# Side-chain swaps in a minibinder against a Cysteiniphilum antidote protein

The starting design is a 75-residue helical minibinder that lays its first helix across the helices of its target, an addiction module antidote protein from Cysteiniphilum (possibly a single domain of it). The binder's third helix adds contacts near the target's N-terminal end.

Target sequence: MNKNIEQNTTDYHAHLIQSLHDKEEAVAYLEVALEEYENDGDSQAFMLALKNIVEAQGGVGSLSKKTGLDRAHLYRVLSSKGNPRFITLGNILKALGFKLSVNSV

Starting binder: MSEEEEEAVIRTAVARARFRFMLIFGGSPSGKVVPDEAEEAIEKIVEMYAPGNPSLAAKARKALYELLDEVLAIQ

The predicted pose of the binder on its target:
């Protein structure tokens, strides 16, 4: 049995979410997602990564309480086609316990 | 490179693998992802983070294949 690689896509999602419970892993994952976005402009992949971190870090319900944004709003913002305003993204990151920083290259 | 710097590089490589596997495994309509695609991603990540550094490359490769083994064992 390892012939169920075809089933591993849903099992991978669960494995990923479990790994993202660790804040250091979540930060590293988010930093990679942002770097990938900086290189290819794929906002949908970035928003998917952010959604996964939200799911791992208490879910939309917890985020709603911390940000004051209702759940329907957060679901729209975190969708693959979401385009949050910068202030909204900042509030989400702060609620997750993350700090934005800028480095020169 | 200090041991702390190596650990940070490997953490970032693992995070990139988690991101890439998200796209590879989570994007398949049938859930059908062959190991070759994952292995190609691993080798590209090793080259990205440990070019010209065989010791670091070996450590990164070990961590990345351990992740892949964990993912495949969940079946």
């Amino acid at each position: 049995m390892n012939k169920n690689i075809e089933q591993n896509t849903t099992d991978y999602h669960a494995h990923l979410i479990q790994s993202l419970h660790d804040k250091e892993e979540a930060v590293a994952y988010l930093e990679v997602a942002l770097e990938e976005y900086e290189n290819d402009g794929d906002s949908q992949a970035f928003m998917l990564a952010l959604k996964n971190i939200v799911e791992a870090q208490g879910g939309v319900g917890s985020l709603s309480k911390k940000t004051g944004l209702d759940r329907a709003h957060l679901y729209r913002v975190l969708s693959s086609k979401g385009n949050p305003r910068f202030i909204t993204l900042g509030n989400i990151l702060k609620a997750l316990g993350f700090k934005l920083s800028v480095n020169s290259v | 490179m200090s041991e702390e710097e190596e650990e940070a590089v490997i953490r970032t490589a693992v995070a990139r693998a988690r991101f890439r596997f998200m796209l590879i495994f989570g994007g398949s309509p049938s859930g059908k992802v062959v190991p070759d695609e994952a292995e190609e991603a691993i080798e590209k990540i090793v080259e990205m983070y440990a070019p010209g550094n065989p010791s670091l490359a070996a450590k990164a490769r070990k961590a990345l294949y351990e992740l892949l083994d964990e993912v495949l064992a969940i079946q």

All structures and outcomes here are computed predictions, and none has been measured. Each mutant is compared with the reference, meaning the best design so far. Swaps always refer to binder positions.

## R18Q

Arg18, in helix 1, forms a salt bridge with target Glu25, hydrogen bonds to Ser19 and, through a backbone contact, to Tyr12, and lies against Leu16, Ser19 and Tyr29. Glutamine is predicted to diminish binding. It keeps Leu16, Tyr29 and the Ser19 hydrogen bond but loses the Glu25 and Tyr12 links, probably because it is shorter and neutral. Binder Val71 also leaves target His15.

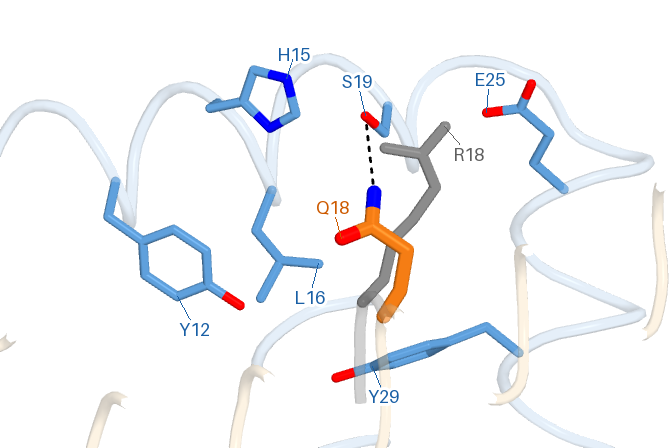
R18Q with target Tyr12, His15, Leu16, Ser19, Glu25 and Tyr29, showing the old side chain in gray, the new one in orange and the target's residues in blue. These views use one predicted model apiece and draw its polar contacts as dashes; only those that persist from model to model count as bonds in the text.

## P35A

Pro35, in helix 2, has no lasting contact with the target. With alanine, predicted binding is essentially unchanged. The new residue makes no stable contact either, which fits a position outside the interface.

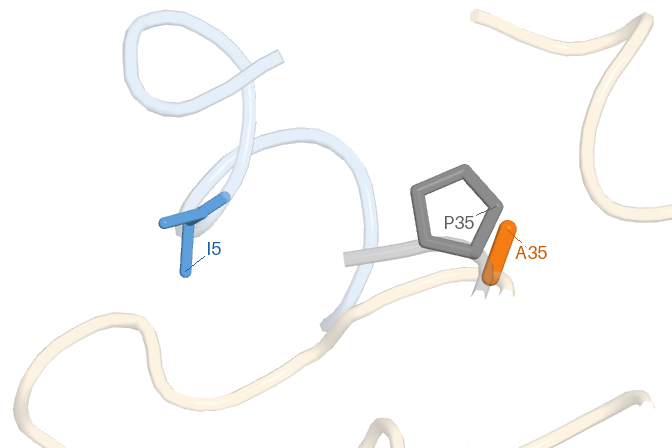
P35A with target Ile5.

## A15R

Ala15, in helix 1, rests against target Ala28. Arginine is predicted to destabilize the complex severely. The mutant settles into no reliable binding arrangement, so its contacts cannot be read, but a long side chain plausibly has no room here.

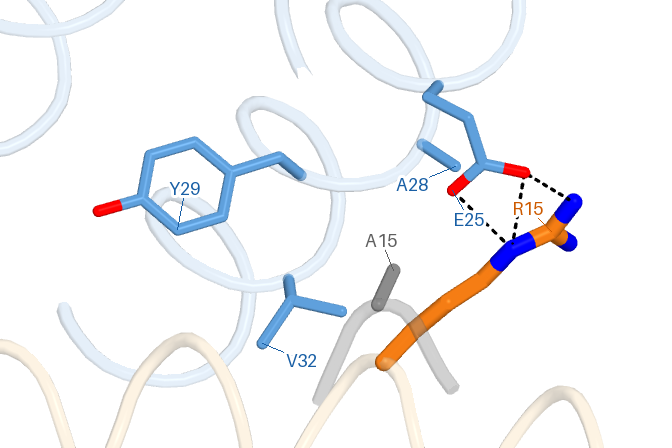
A15R with target Glu25, Ala28, Tyr29 and Val32.

## F19I

Phe19, in helix 1, sits among target Tyr29, Val32, Ala33, Glu36, Ala45 and Ala49. Predicted binding is greatly reduced with isoleucine. It reaches only Tyr29, Val32 and Ala33, suggesting that a short, branched side chain leaves this largely hydrophobic pocket underfilled.

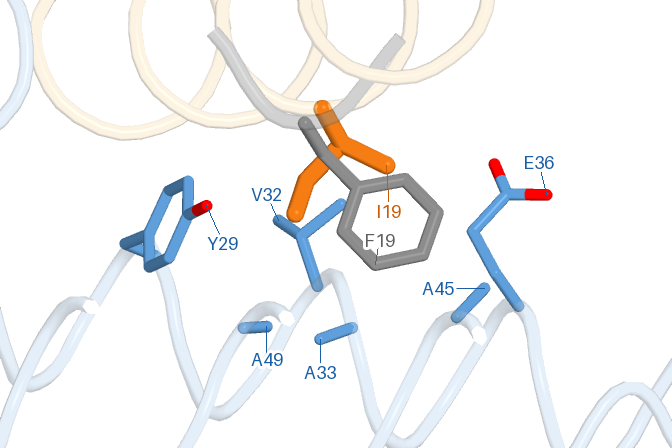
F19I with target Tyr29, Val32, Ala33, Glu36, Ala45 and Ala49.

## Q75N

The binder's C-terminal Gln75 only grazes target Asn8 and Asp11. Shortening it to asparagine leaves predicted binding about the same. Asn75 still brushes Asn8, and this loose end appears to contribute little.

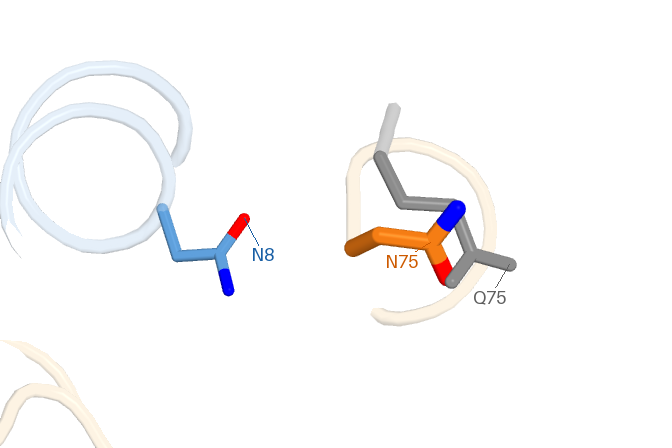
Q75N with target Asn8, the old binder superimposed on the new pose.

## R18H

This swap again replaces Arg18, the partner of target Glu25, Ser19 and Tyr12. Predicted binding is reduced. Histidine hydrogen bonds to Tyr12 and keeps Leu16 and Tyr29, but loses Ser19 and Glu25, while binder Met22 and Val71 also shed contacts. Both replacements lack the salt bridge, so arginine's reach and charge probably matter.

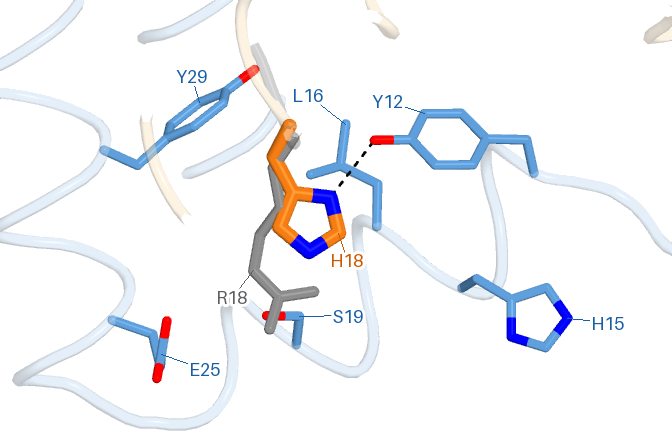
R18H with target Tyr12, His15, Leu16, Ser19, Glu25 and Tyr29.

## F19Y

Tyrosine adds a hydroxyl to the Phe19 ring, which occupies the pocket between target Tyr29 and Ala49. The swap makes no appreciable difference to predicted binding. Tyr19 keeps every contact except Ala45, so the shared ring shape seems to be what counts.

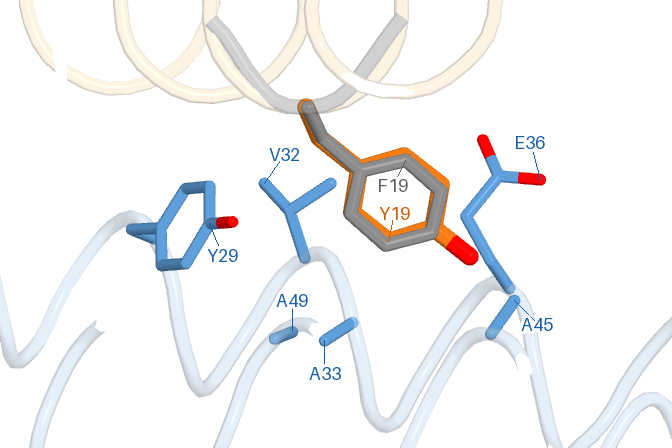
F19Y with target Tyr29, Val32, Ala33, Glu36, Ala45 and Ala49.

## F19W

Here tryptophan takes the place of Phe19 in the same pocket, lined by target Val32, Ala45 and Ala49. It is predicted to diminish binding sharply. Trp19 misses Ala45 and Ala49, and binder Arg20 loses its salt bridge to target Glu36. Binder Gly31 and Gln75 gain contacts, but the double ring is probably too bulky to seat properly.

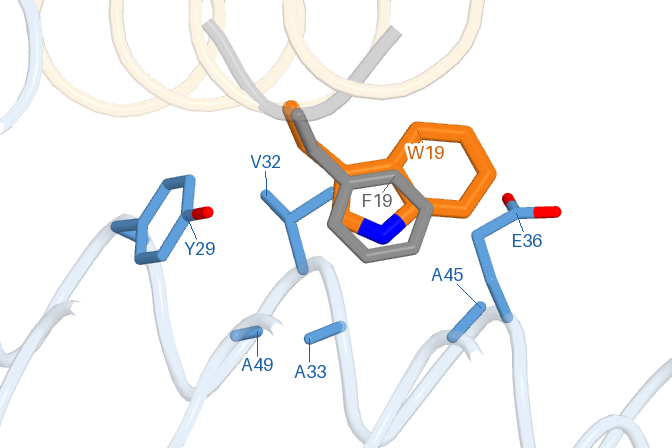
F19W with target Tyr29, Val32, Ala33, Glu36, Ala45 and Ala49.

## I74A

Ile74, in helix 3, leans on target Asp11 and His15. Predicted binding holds steady with alanine. The smaller residue only skims His15, which suggests that this packing at the edge is dispensable.

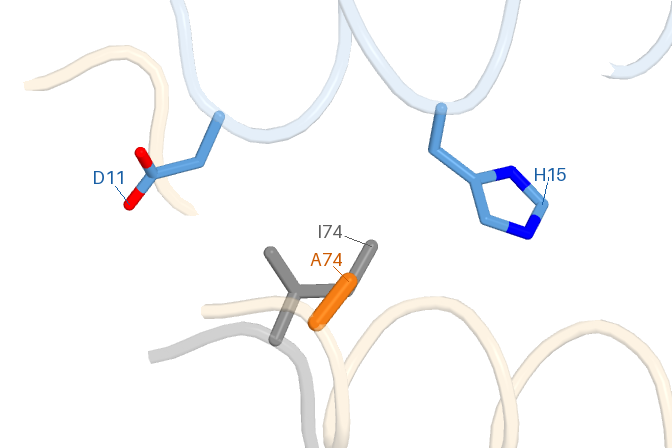
I74A with target Asp11 and His15.

## A15L

Leucine replaces the small Ala15 opposite target Ala28. The predicted result is a large loss of binding. Leu15 touches target Glu25, Ala28 and Tyr29, but binder Arg11 loses its salt bridge to Glu24 and binder Arg18 its hydrogen bond to Ser19. The added bulk likely pushes these neighbors out of position.

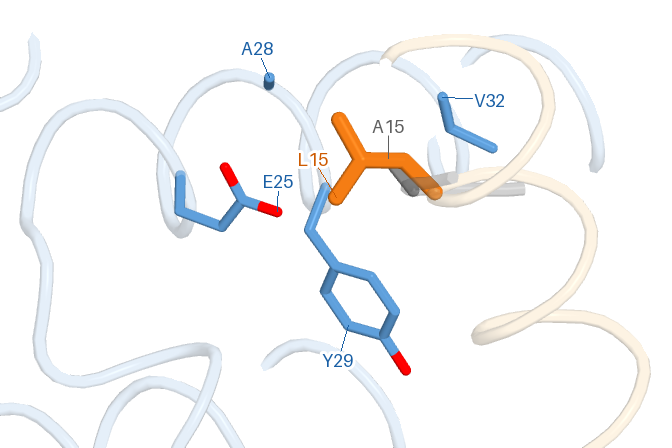
A15L with target Glu25, Ala28, Tyr29 and Val32.

## R11E

Arg11, in helix 1, forms salt bridges with target Glu24 and Glu25 and also rests on Ala28. Reversing its charge is predicted to destabilize the complex greatly. Glu11 holds no lasting contact, presumably because the acidic patch repels it.

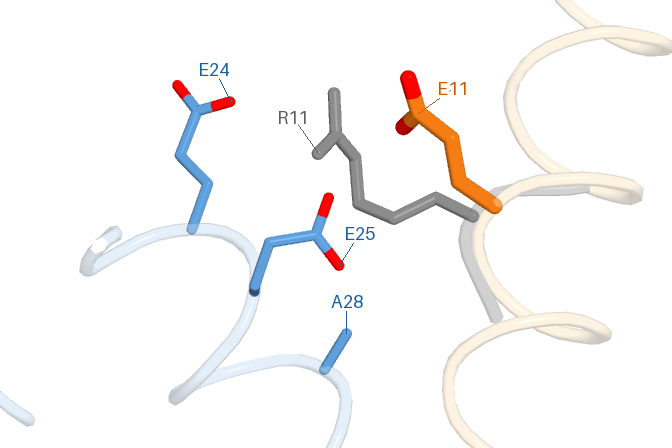
R11E with target Glu24, Glu25 and Ala28.

## Y49E

Tyr49, in helix 2, makes only glancing contact with target Val32. Glutamate is predicted to boost binding, and this mutant becomes the reference. Glu49 has no stable contact with the target, so the contacts do not explain the gain.

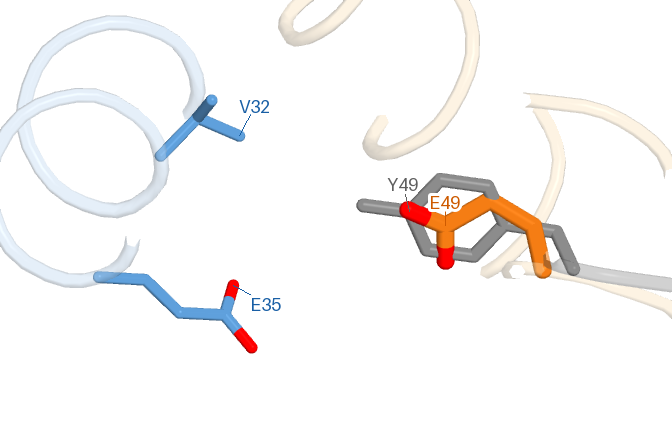
Y49E with target Val32 and Glu35.

## A15W

Ala15, still facing target Ala28 in the new reference, becomes tryptophan. Predicted binding falls steeply. Trp15 spreads over target Ser19, Leu20, Glu25, Ala28 and Tyr29 and hydrogen bonds to Glu25, while binder Arg18 loses its bonds to Glu25 and Ser19. As with arginine and leucine, crowding is the likely problem, and the extra contacts do not compensate.

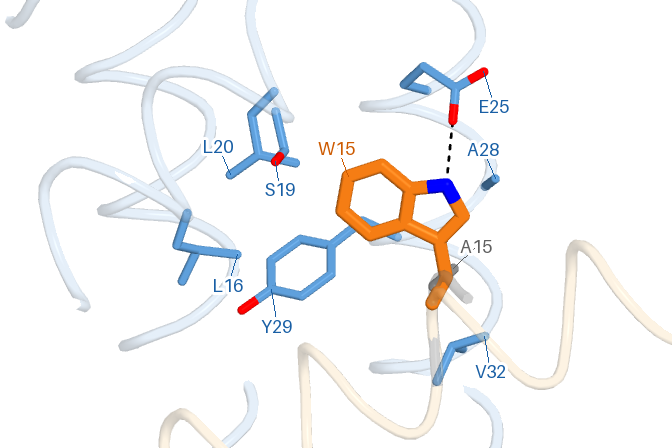
A15W with target Leu16, Ser19, Leu20, Glu25, Ala28, Tyr29 and Val32.

## A17E

Ala17, in helix 1, lightly touches target Tyr12. With glutamate, predicted binding is much reduced. The binder adopts a different pose, with Glu17 against target Ala28 and Tyr29 and close to the like-charged Glu25. Size or charge may disfavor the original arrangement, but the shift makes the cause hard to assign.

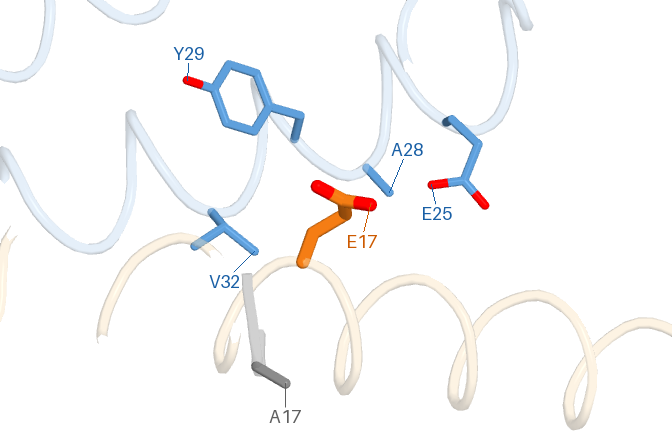
A17E with target Glu25, Ala28, Tyr29 and Val32, the old binder superimposed on the new pose.

## F25V

The binder's Phe25, in helix 1, makes no consistent contact with the target. Valine is predicted to stabilize the complex, so it joins Y49E in the reference. Val25 nestles against target Thr10 and Tyr12, although binder Leu23 lets go of target Ala45. A compact hydrophobic side chain seems to fit where the ring did not.

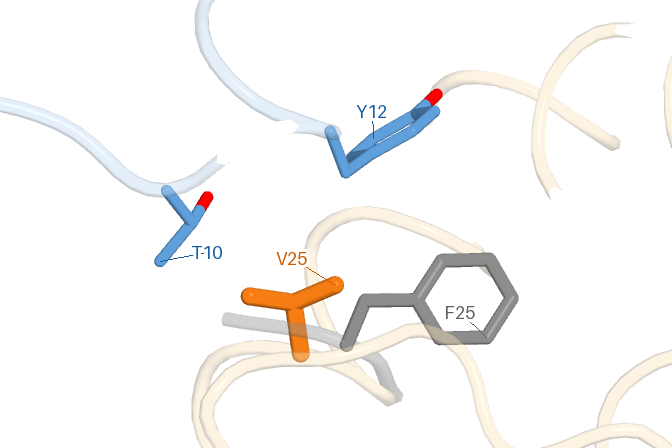
F25V with target Thr10 and Tyr12.

## F21L

Phe21, in helix 1, lies against target Tyr12. Leucine leaves predicted binding about level with the reference. It keeps that contact, and binder Gln75 picks up target Asp11. Hydrophobic packing apparently suffices here without an aromatic ring.

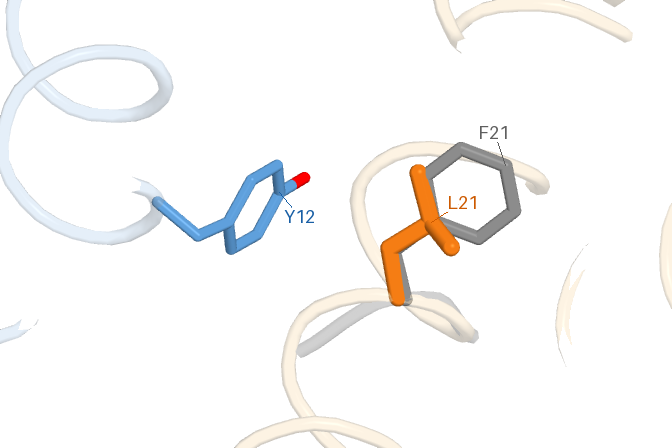
F21L with target Tyr12.

## L67Y

Leu67, in helix 3, sits at the fringe of target His15. Tyrosine is predicted to diminish binding heavily. The pose changes, and Tyr67 only brushes target Tyr12. The ring may disturb the binder's own packing, though the contacts do not establish this.

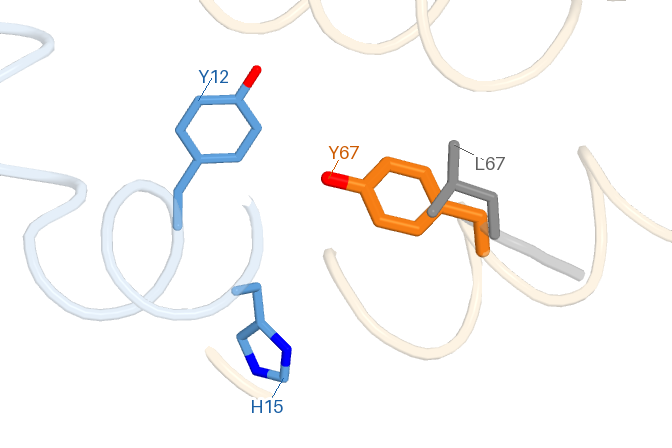
L67Y with target Tyr12 and His15.

## V71L

Val71, in helix 3, presses against target Tyr12 and His15. Predicted binding is reduced with leucine. Both contacts survive, and binder Met22 gains a backbone hydrogen bond to target Tyr12, so the contacts offer no clear reason for the loss.

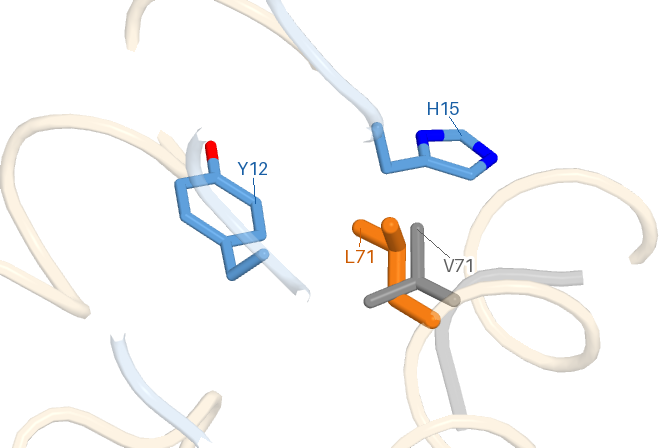
V71L with target Tyr12 and His15.

## The best design

The best design carries Y49E and F25V. Its predicted binding is greatly improved over the start, and its interface is modelled with confidence.

Final binder: MSEEEEEAVIRTAVARARFRFMLIVGGSPSGKVVPDEAEEAIEKIVEMEAPGNPSLAAKARKALYELLDEVLAIQ

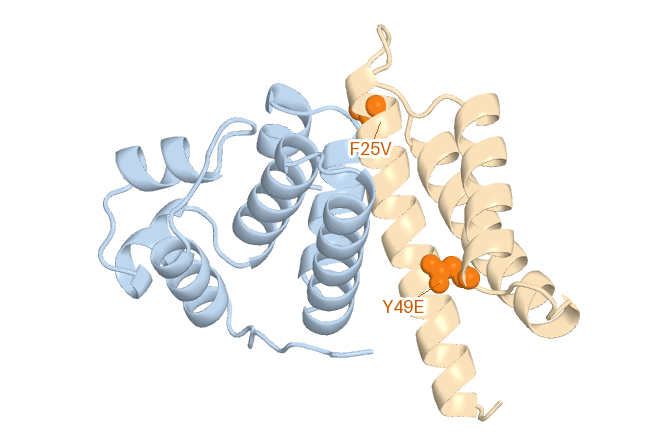
The whole final complex, with the target in pale blue, the binder in pale orange and the side chains that differ from the start as orange spheres.

## What this target wants from a binder

The predictions favor an interface carried by helix 1, with arginines at binder positions 11 and 18 facing the target's acidic Glu24 and Glu25. Binder Arg16 and Arg20 make further salt bridges at target Glu35 and Glu36, though neither was swapped. Position 19 does best with phenylalanine or tyrosine in the pocket between target Tyr29 and Ala49, and position 15 with a small alanine against target Ala28.

Around target Tyr12, the predictions favor moderate hydrophobic side chains: valine at binder positions 25 and 71, and phenylalanine or leucine at 21. Glutamate is preferred to tyrosine at 49 for unclear reasons, while positions 35, 74 and 75 tolerate the swaps tried.

The changes predicted to cost most are added bulk at 15, isoleucine or tryptophan at 19, glutamate at 11 or 17, and tyrosine at 67. Be wary, too, of any swap that gains contacts of its own while displacing the arginines from their partners.